Changes to a minibinder for a CaMKII association domain

The target is a calcium/calmodulin-dependent protein kinase II association-domain-containing protein from Selenastraceae.

Target sequence: MATDDLRAHLLKLQQEQLNAIGRGDYEAYAELCCGRMSCFEPEARGNLVEGLPFHETYFKHRAAGGATALLNTMSRPLVQLLGGEGDAAVGAVISYVRLVQVKDAEGKHATTATQETRVWERRRPGTGAEPWGTWINVHLHRSPA

Starting binder, the first lead: MEFFKVSEDDSDEEREEAMKKYFKLFKENMAKFYETGDEKYLEKALQISLDMSRKLPKMKETYDEMYSELFKYLQ

The predicted pose of the binder on its target:
Amino acid sequence: MATDDLRAHLLKLQQEQLNAIGRGDYEAYAELCCGRMSCFEPEARGNLVEGLPFHETYFKHRAAGGATALLNTMSRPLVQLLGGEGDAAVGAVISYVRLVQVKDAEGKHATTATQETRVWERRRPGTGAEPWGTWINVHLHRSPA
Amino acid sequence: MEFFKVSEDDSDEEREEAMKKYFKLFKENMAKFYETGDEKYLEKALQISLDMSRKLPKMKETYDEMYSELFKYLQ
């Protein structure tokens, strides 16, 4: 399996996760996350978050605020494979600046940026139907740009 | 930070008792935050909620209530 193909696959998964966040789809988001996922992010004020309950409430809070669908773009994403290349890779660190396009209730657009590092783990090896195996997001660090 | 020793492997009664202790401590710290404006109480209430939701992930109704109150003041 070519290493560049694996990196492209991982970036596609990362974009799918960001899309789920943007549309407020917690169920789709959670399916890509380890149930014990660890996280640092500004809303938790320096505390390490463990598990998904905090994340679920974040989705509910945004919906209550009346925010419209978000567009999320990864600027200059970097994929660093862990433990080897191709089939030998057991993990990945994906780093990028996330550009978040928001439309407020008045229709005004704003773009904000955050720095994100996400760690993914390969949970099952590749098969004919899933040549890259299965991957799950196990850690997030998000900070303001 | 750890506030109470409890896990999902404990009995229903033990988990319910722990949940009540978490919620009481949360409300006490939120009340002190409301009375004083001192952010240390808000941060303590957040830490209580994080510890509870990690250890008692099935007590969704309670930690959802705690987090919903906290999110009014976070960021």
């Amino acid at each position: 399996m070519a290493t560049d193909d694996l990196r492209a696959h991982l970036l596609k998964l990362q974009q799918e996760q960001l899309n789920a966040i943007g549309r407020g789809d917690y169920e789709a988001y959670a399916e890509l996350c380890c149930g014990r996922m660890s996280c640092f992010e500004p809303e938790a004020r320096g505390n390490l978050v463990e598990g998904l309950p905090f994340h679920e409430t974040y989705f509910k809070h945004r919906a209550a605020g009346g925010a419209t669908a978000l567009l999320n773009t990864m600027s200059r994403p970097l994929v660093q494979l862990l433990g080897g290349e191709g089939d030998a890779a057991v993990g990945a660190v994906i780093s990028y600046v996330r550009l978040v396009q928001v439309k407020d209730a008045e229709g005004k657009h704003a773009t904000t940026a955050t720095q994100e590092t996400r760690v993914w783990e390969r949970r099952r090896p590749g098969t004919g139907a899933e040549p890259w195996g299965t991957w799950i997001n196990v850690h997030l660090h998000r900070s303001p740009a | 930070m750890e506030f109470f020793k409890v896990s999902e492997d404990d009995s229903d009664e033990e988990r319910e008792e722990a949940m009540k202790k978490y919620f009481k401590l949360f409300k006490e710290n939120m009340a002190k935050f409301y009375e004083t404006g001192d952010e240390k109480y808000l941060e303590k209430a957040l830490q209580i909620s994080l510890d509870m939701s990690r250890k008692l992930p099935k007590m969704k109704e309670t930690y959802d209530e705690m987090y919903s109150e906290l999110f009014k003041y976070l960021q």

All structures and outcomes here come from computer prediction, not from experiment.

Trial 1. L50R with Y73L produces much weaker predicted binding, and the starting design remains the current lead. Binder L50 rests against target N47, V49 and F54, while the backbone of binder Y73 hydrogen-bonds to target R45. The variant has no reliable placement, possibly because a charged arginine suits that largely nonpolar patch poorly.

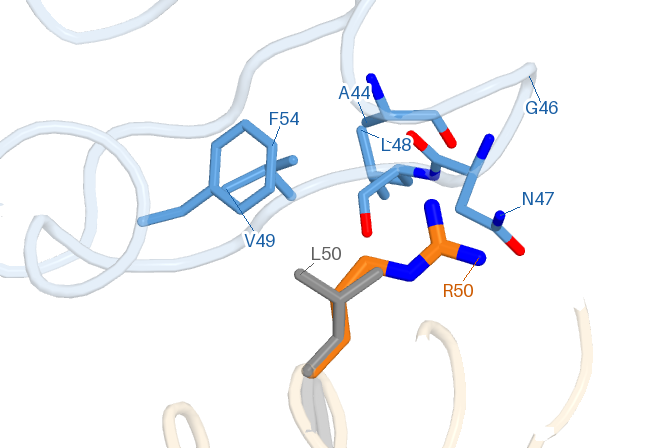
L50R overlaid on the earlier pose near target N47, V49 and F54, with the old side chain gray, the new one orange and target residues blue. Here and below, any dashes link polar atoms that lie close in one sampled model; only those that persist from model to model count as bonds in the text.

Trial 2. Y67I with F71L seems to diminish modelled affinity sharply, and both are dropped. In the current lead, Y67 covers target P53, F54 and T57, and F71 covers target F54, T57, Y58 and H61. No dependable complex emerges, suggesting that smaller aliphatic side chains cannot replace this pair of rings.

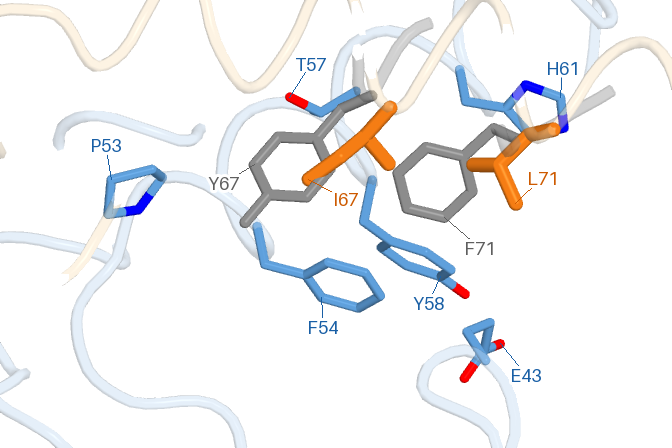
Y67I and F71L overlaid on the earlier pose, with target P53, F54, T57, Y58 and H61.

Trial 3. L50V with Y63F is predicted to be unfavorable, so the current lead stands. Binder F63 keeps the tyrosine's contact with target P53, but V50 reaches only target V49, giving up N47 and F54. New hydrogen bonds from binder R54 to target R36 and L48 apparently do not make up for valine's shorter reach.

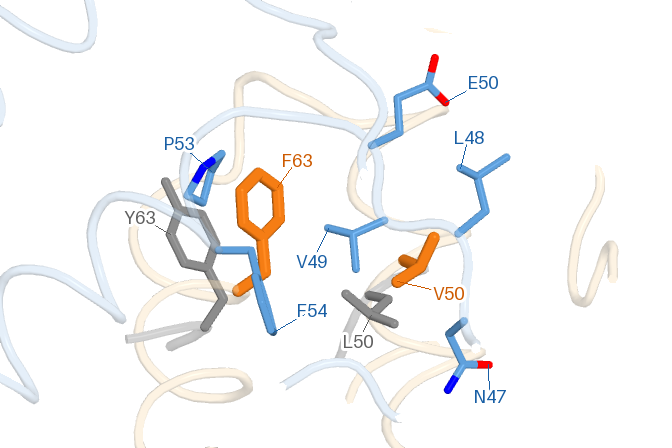
L50V and Y63F with target N47, V49, P53 and F54.

Trial 4. Checked in silico, S53I with K60N looks like a downgrade and is set aside. Binder I53 still touches target P53, but binder Y63 and Y67 no longer do, and N60 loses the lysine's salt bridge to target E56. Either crowding by the branched isoleucine or the missing charge could be responsible.

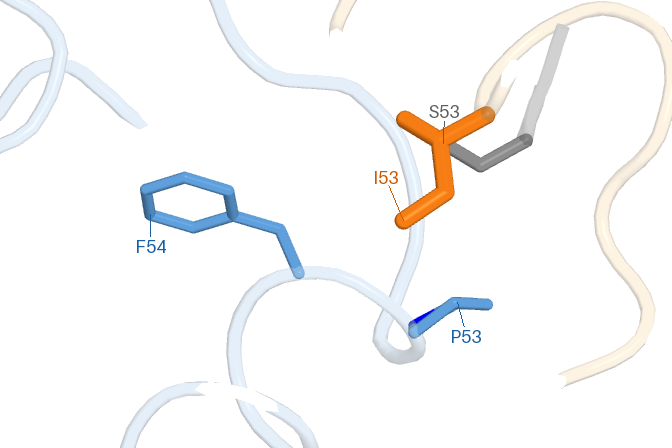
S53I with target P53 and F54.

Trial 5. L42Q with S53F gives far weaker computed binding, and neither is kept. Binder L42 only grazes target R45, whereas binder S53 sits directly against target P53. The variant finds no trustworthy pose, perhaps because a phenyl ring does not fit the space that serine occupies.

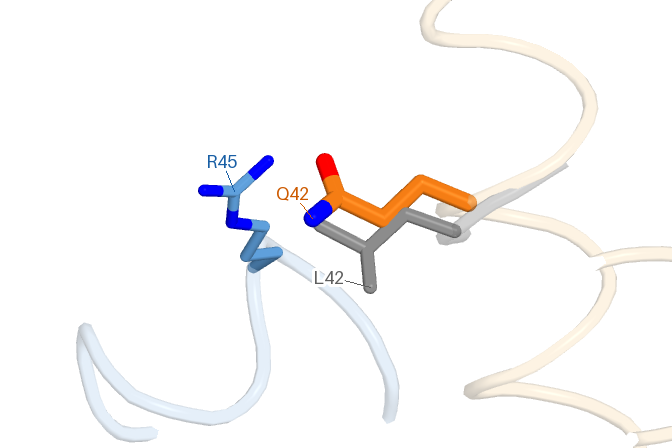
L42Q overlaid on the earlier pose beside target R45.

Trial 6. S49A with S53N seems to enhance predicted affinity, and this variant becomes the current lead. Binder position 49 makes no lasting target contact before or after, and N53 lies against target P53 as serine did. Binder D64 even loses its salt bridge to target K60, so the contacts do not explain the gain. Alanine may stabilize the binder's second helix, but neither change is tested alone.

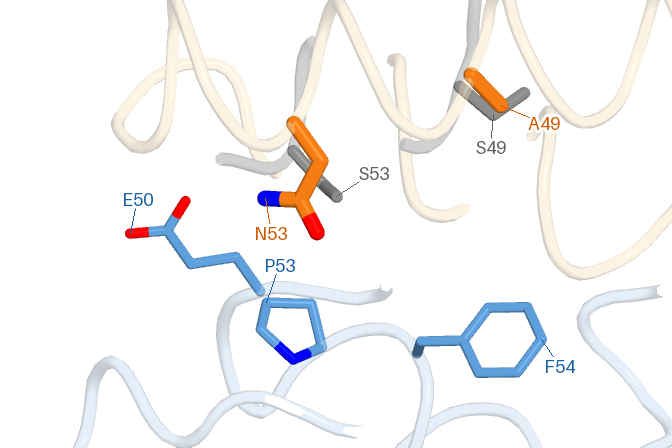
S49A and S53N with target E50, P53 and F54.

Trial 7. Y73Q with L74E is strongly unfavorable in the model and is discarded. In the current lead, the Y73 backbone bonds to target R45, and L74 leans on target R45 and F54. Neither replacement holds a contact, and the binder adopts a different pose. Nonpolar bulk near its C-terminus may help fix its orientation.

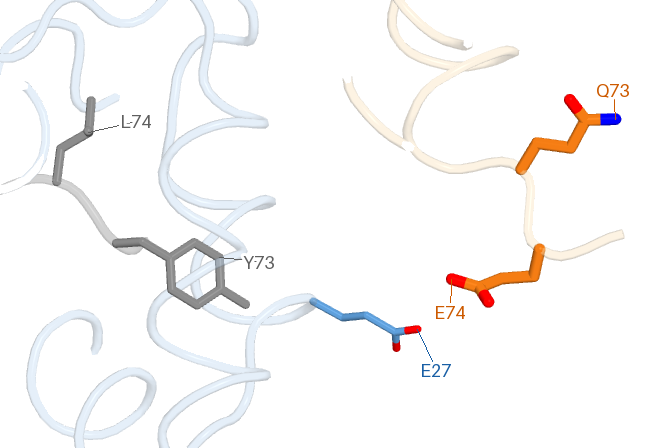
Y73Q and L74E near target E27, with the old binder overlaid on the new pose.

Trial 8. In silico, L46M with Q75F looks like a step down, leaving the current lead in place. Binder M46 keeps target A44 but trades R45 for F54. Binder F75, replacing a glutamine that only brushes target R45, reaches target E43, Y58 and H61. Meanwhile binder F71 loses target E43 and binder L74 loses target F54, so the new side chains may simply displace useful contacts.

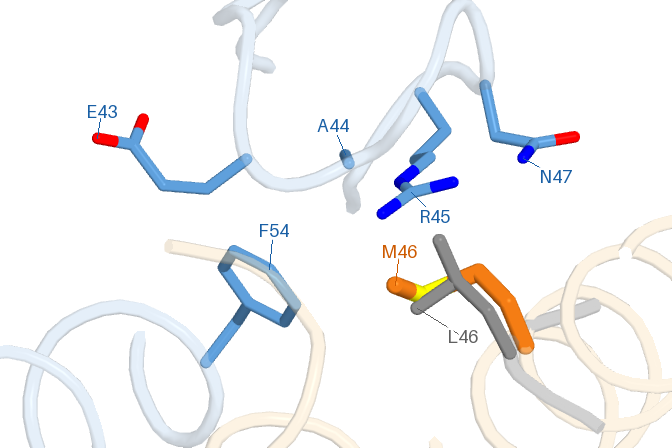
L46M with target A44, R45 and F54.

Trial 9. What E43D with F71H produces is much weaker predicted binding, and the pair is rejected. Binder D43 preserves the glutamate's salt bridge to target R45. Binder H71, however, retains only target H61, giving up E43, F54, T57 and Y58. The smaller, more polar ring is the likelier cause, since it leaves an aromatic patch poorly covered.

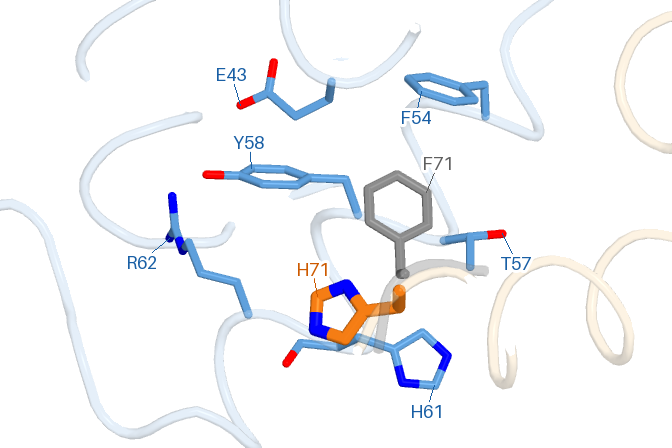
F71H with target E43, F54, T57, Y58 and H61.

Trial 10. Y67F with L74K appears to cut modelled affinity steeply, so the current lead is unchanged. Binder F67 stays on target F54 and T57 but loses P53. Binder K74 leaves target R45 and F54 to form a salt bridge with target E43, and binder Q47 loses its hydrogen bond to target N47. The new ion pair may be a poor substitute for leucine's nonpolar contacts.

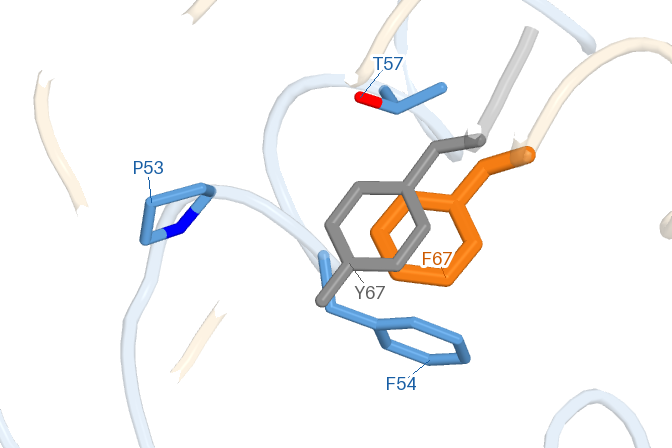
Y67F with target P53, F54 and T57.

Trial 11. Y63L with Y67F is computed to be favorable, and both enter the current lead. Binder L63 maintains the contact with target P53, while F67 again covers target F54 and T57. Binder N53 gains hydrogen bonds to the backbone of target E50 and G51, and binder E43 switches from target R45 to N47. Slimmer side chains on the third helix may let the binder settle closer. Because Y67F is tolerated here, L74K becomes the main suspect in trial 10.

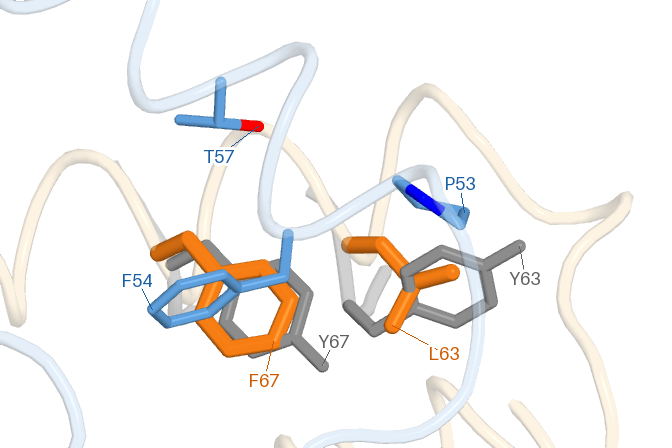
Y63L and Y67F with target P53, F54 and T57.

Trial 12. Checked computationally, L46V with L74A looks like a downgrade and is not retained. Binder V46 still meets target A44, but A74 contacts target E43 in place of R45, and binder E43 loses its hydrogen bond to target N47. Both changes remove nonpolar bulk, which probably loosens the fit around target A44 and R45.

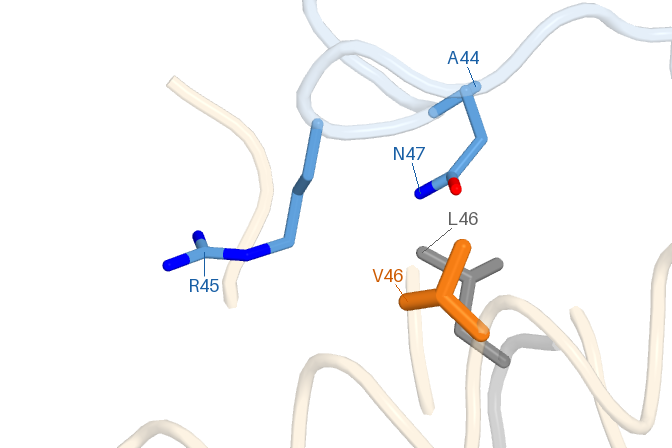
L46V with target A44, R45 and N47.

Trial 13. L46A with N53A yields far weaker predicted binding, and the current lead stays. Binder A46 loses target A44 and only skims R45 and N47. Binder N53 touches target P53 and hydrogen-bonds to the backbone of target E50, G51 and F54, all of which alanine forfeits. Either loss could account for the drop.

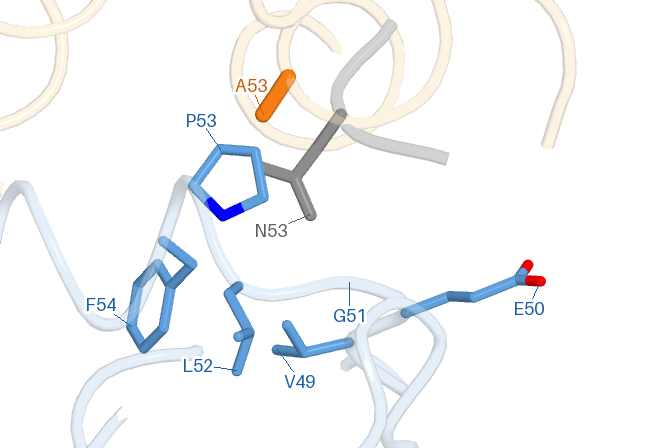
N53A with target E50, G51, P53 and F54.

Trial 14. N53T with D64L seems to diminish computed affinity, and both are dropped. Binder T53 touches target P53 but does not reproduce the amide's bonds to the target backbone. Binder L64 lies against target P53 and E56, sacrificing the aspartate's hydrogen bond to target T57 and salt bridge to target K60. Nonpolar contact appears not to replace these polar links.

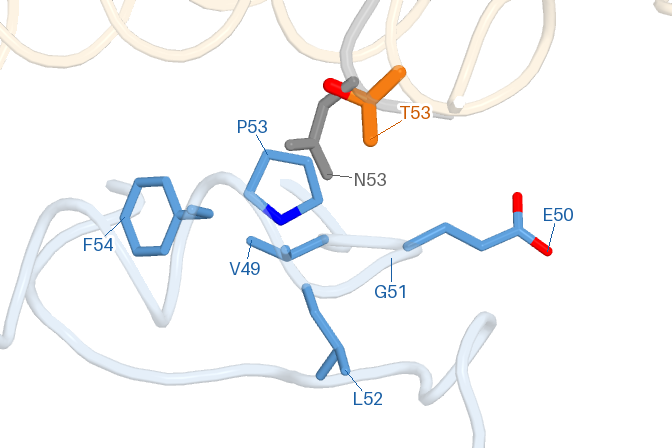
N53T with target E50, G51, P53 and F54.

Trial 15. L46K with L74A is predicted to be highly unfavorable and is discarded. The current lead's leucines contact target A44 and R45, respectively, and the variant cannot be placed with confidence. Trial 12 shares L74A, so the further decline points to lysine at binder position 46. Its charge is plausibly unwelcome against target A44 and close to R45.

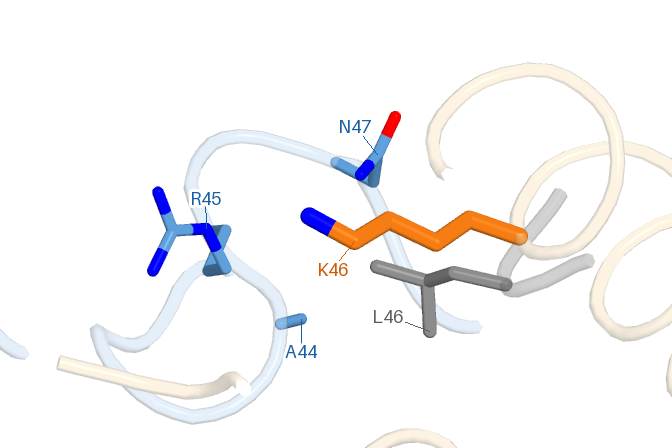
L46K with target A44, R45 and N47.

Trial 16. In silico, N53D with R54E looks like a major downgrade, so the current lead holds. No credible pose is found. Aspartate lacks the donor group that binder N53 can offer to target backbone carbonyls, and binder R54 lies against target E50. Both changes put negative charge near that glutamate, making repulsion a reasonable explanation.

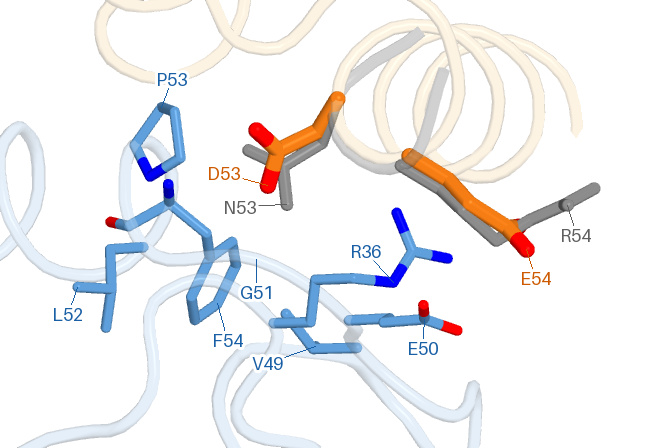
N53D and R54E overlaid on the earlier pose, with target E50, G51, P53 and F54.

Trial 17. L50F with Y73E produces much weaker modelled binding, and neither is carried forward. The variant has no well-defined position on the target. Phenylalanine may be too bulky for the site that binder L50 fills among target N47, V49 and F54. As in trial 1, though, binder Y73 and its backbone bond to target R45 are also at stake, so the cause is unresolved.

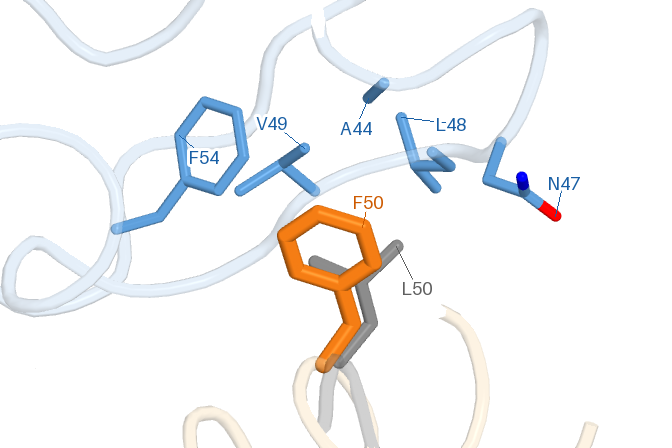
L50F overlaid on the earlier pose, with target N47, V49 and F54.

Trial 18. L42Y with E43D seems to enhance predicted affinity, and the variant becomes the current lead. Binder Y42 lies against target R45, which leucine only grazed, and binder D43 forms a salt bridge to that arginine in place of the glutamate's bond to target N47. Binder L74 shifts from target R45 to E43 and Y58, and binder Y73 loses its backbone bond. A ring and a carboxylate both suit arginine, so either or both may contribute.

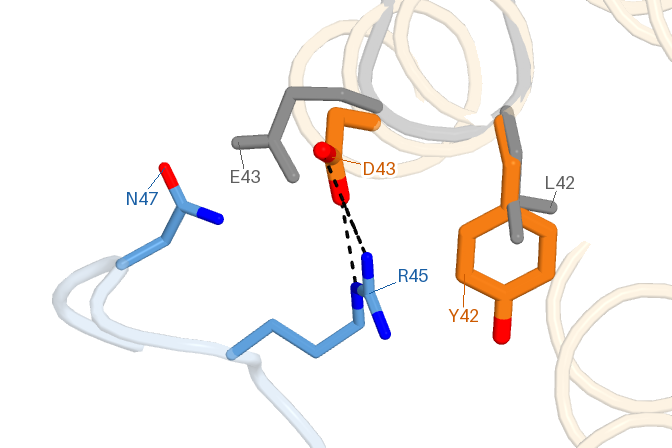
L42Y and E43D with target R45 and N47.

The best design is the lead from trial 18, carrying L42Y, E43D, S49A, S53N, Y63L and Y67F. It is predicted to bind far better than the start, with a confidently modelled interface.

Final sequence: MEFFKVSEDDSDEEREEAMKKYFKLFKENMAKFYETGDEKYYDKALQIALDMNRKLPKMKETLDEMFSELFKYLQ

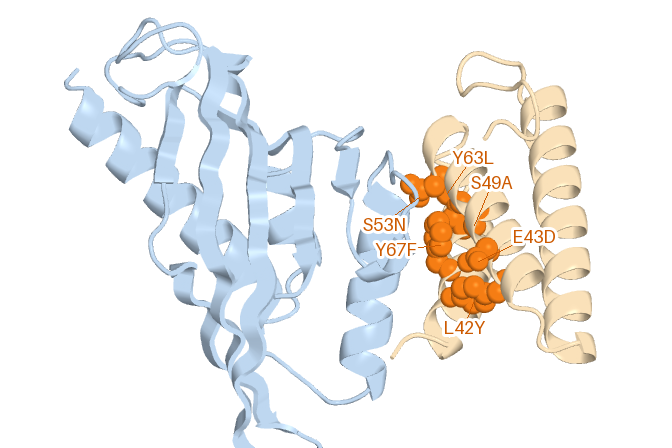
The whole final complex, with the target pale blue, the binder pale orange and side chains that differ from the start as orange spheres.

Although every change was tested in a pair, the predictions favor a consistent pattern. The target surface running from P53 and F54 to T57, Y58 and H61 wants nonpolar cover, supplied by binder L63, F67 and F71. The binder also does best with leucine at 46 against target A44 and R45, at 50 against N47, V49 and F54, and at 74 against E43 and Y58.

Around this core, the predictions favor matched polar groups. Binder N53 bonds to the backbone of target E50, G51 and F54. Target R45 takes the ring of binder Y42 and the acids E39 and D43. Binder R54 and K60 pair with target E50 and E56, respectively, and binder D64 with target T57 and K60.

The models argue against charge or altered size at binder positions 46, 50 and 74, against leucine or histidine at 71, against bulky nonpolar residues at 53, and against acids facing target E50.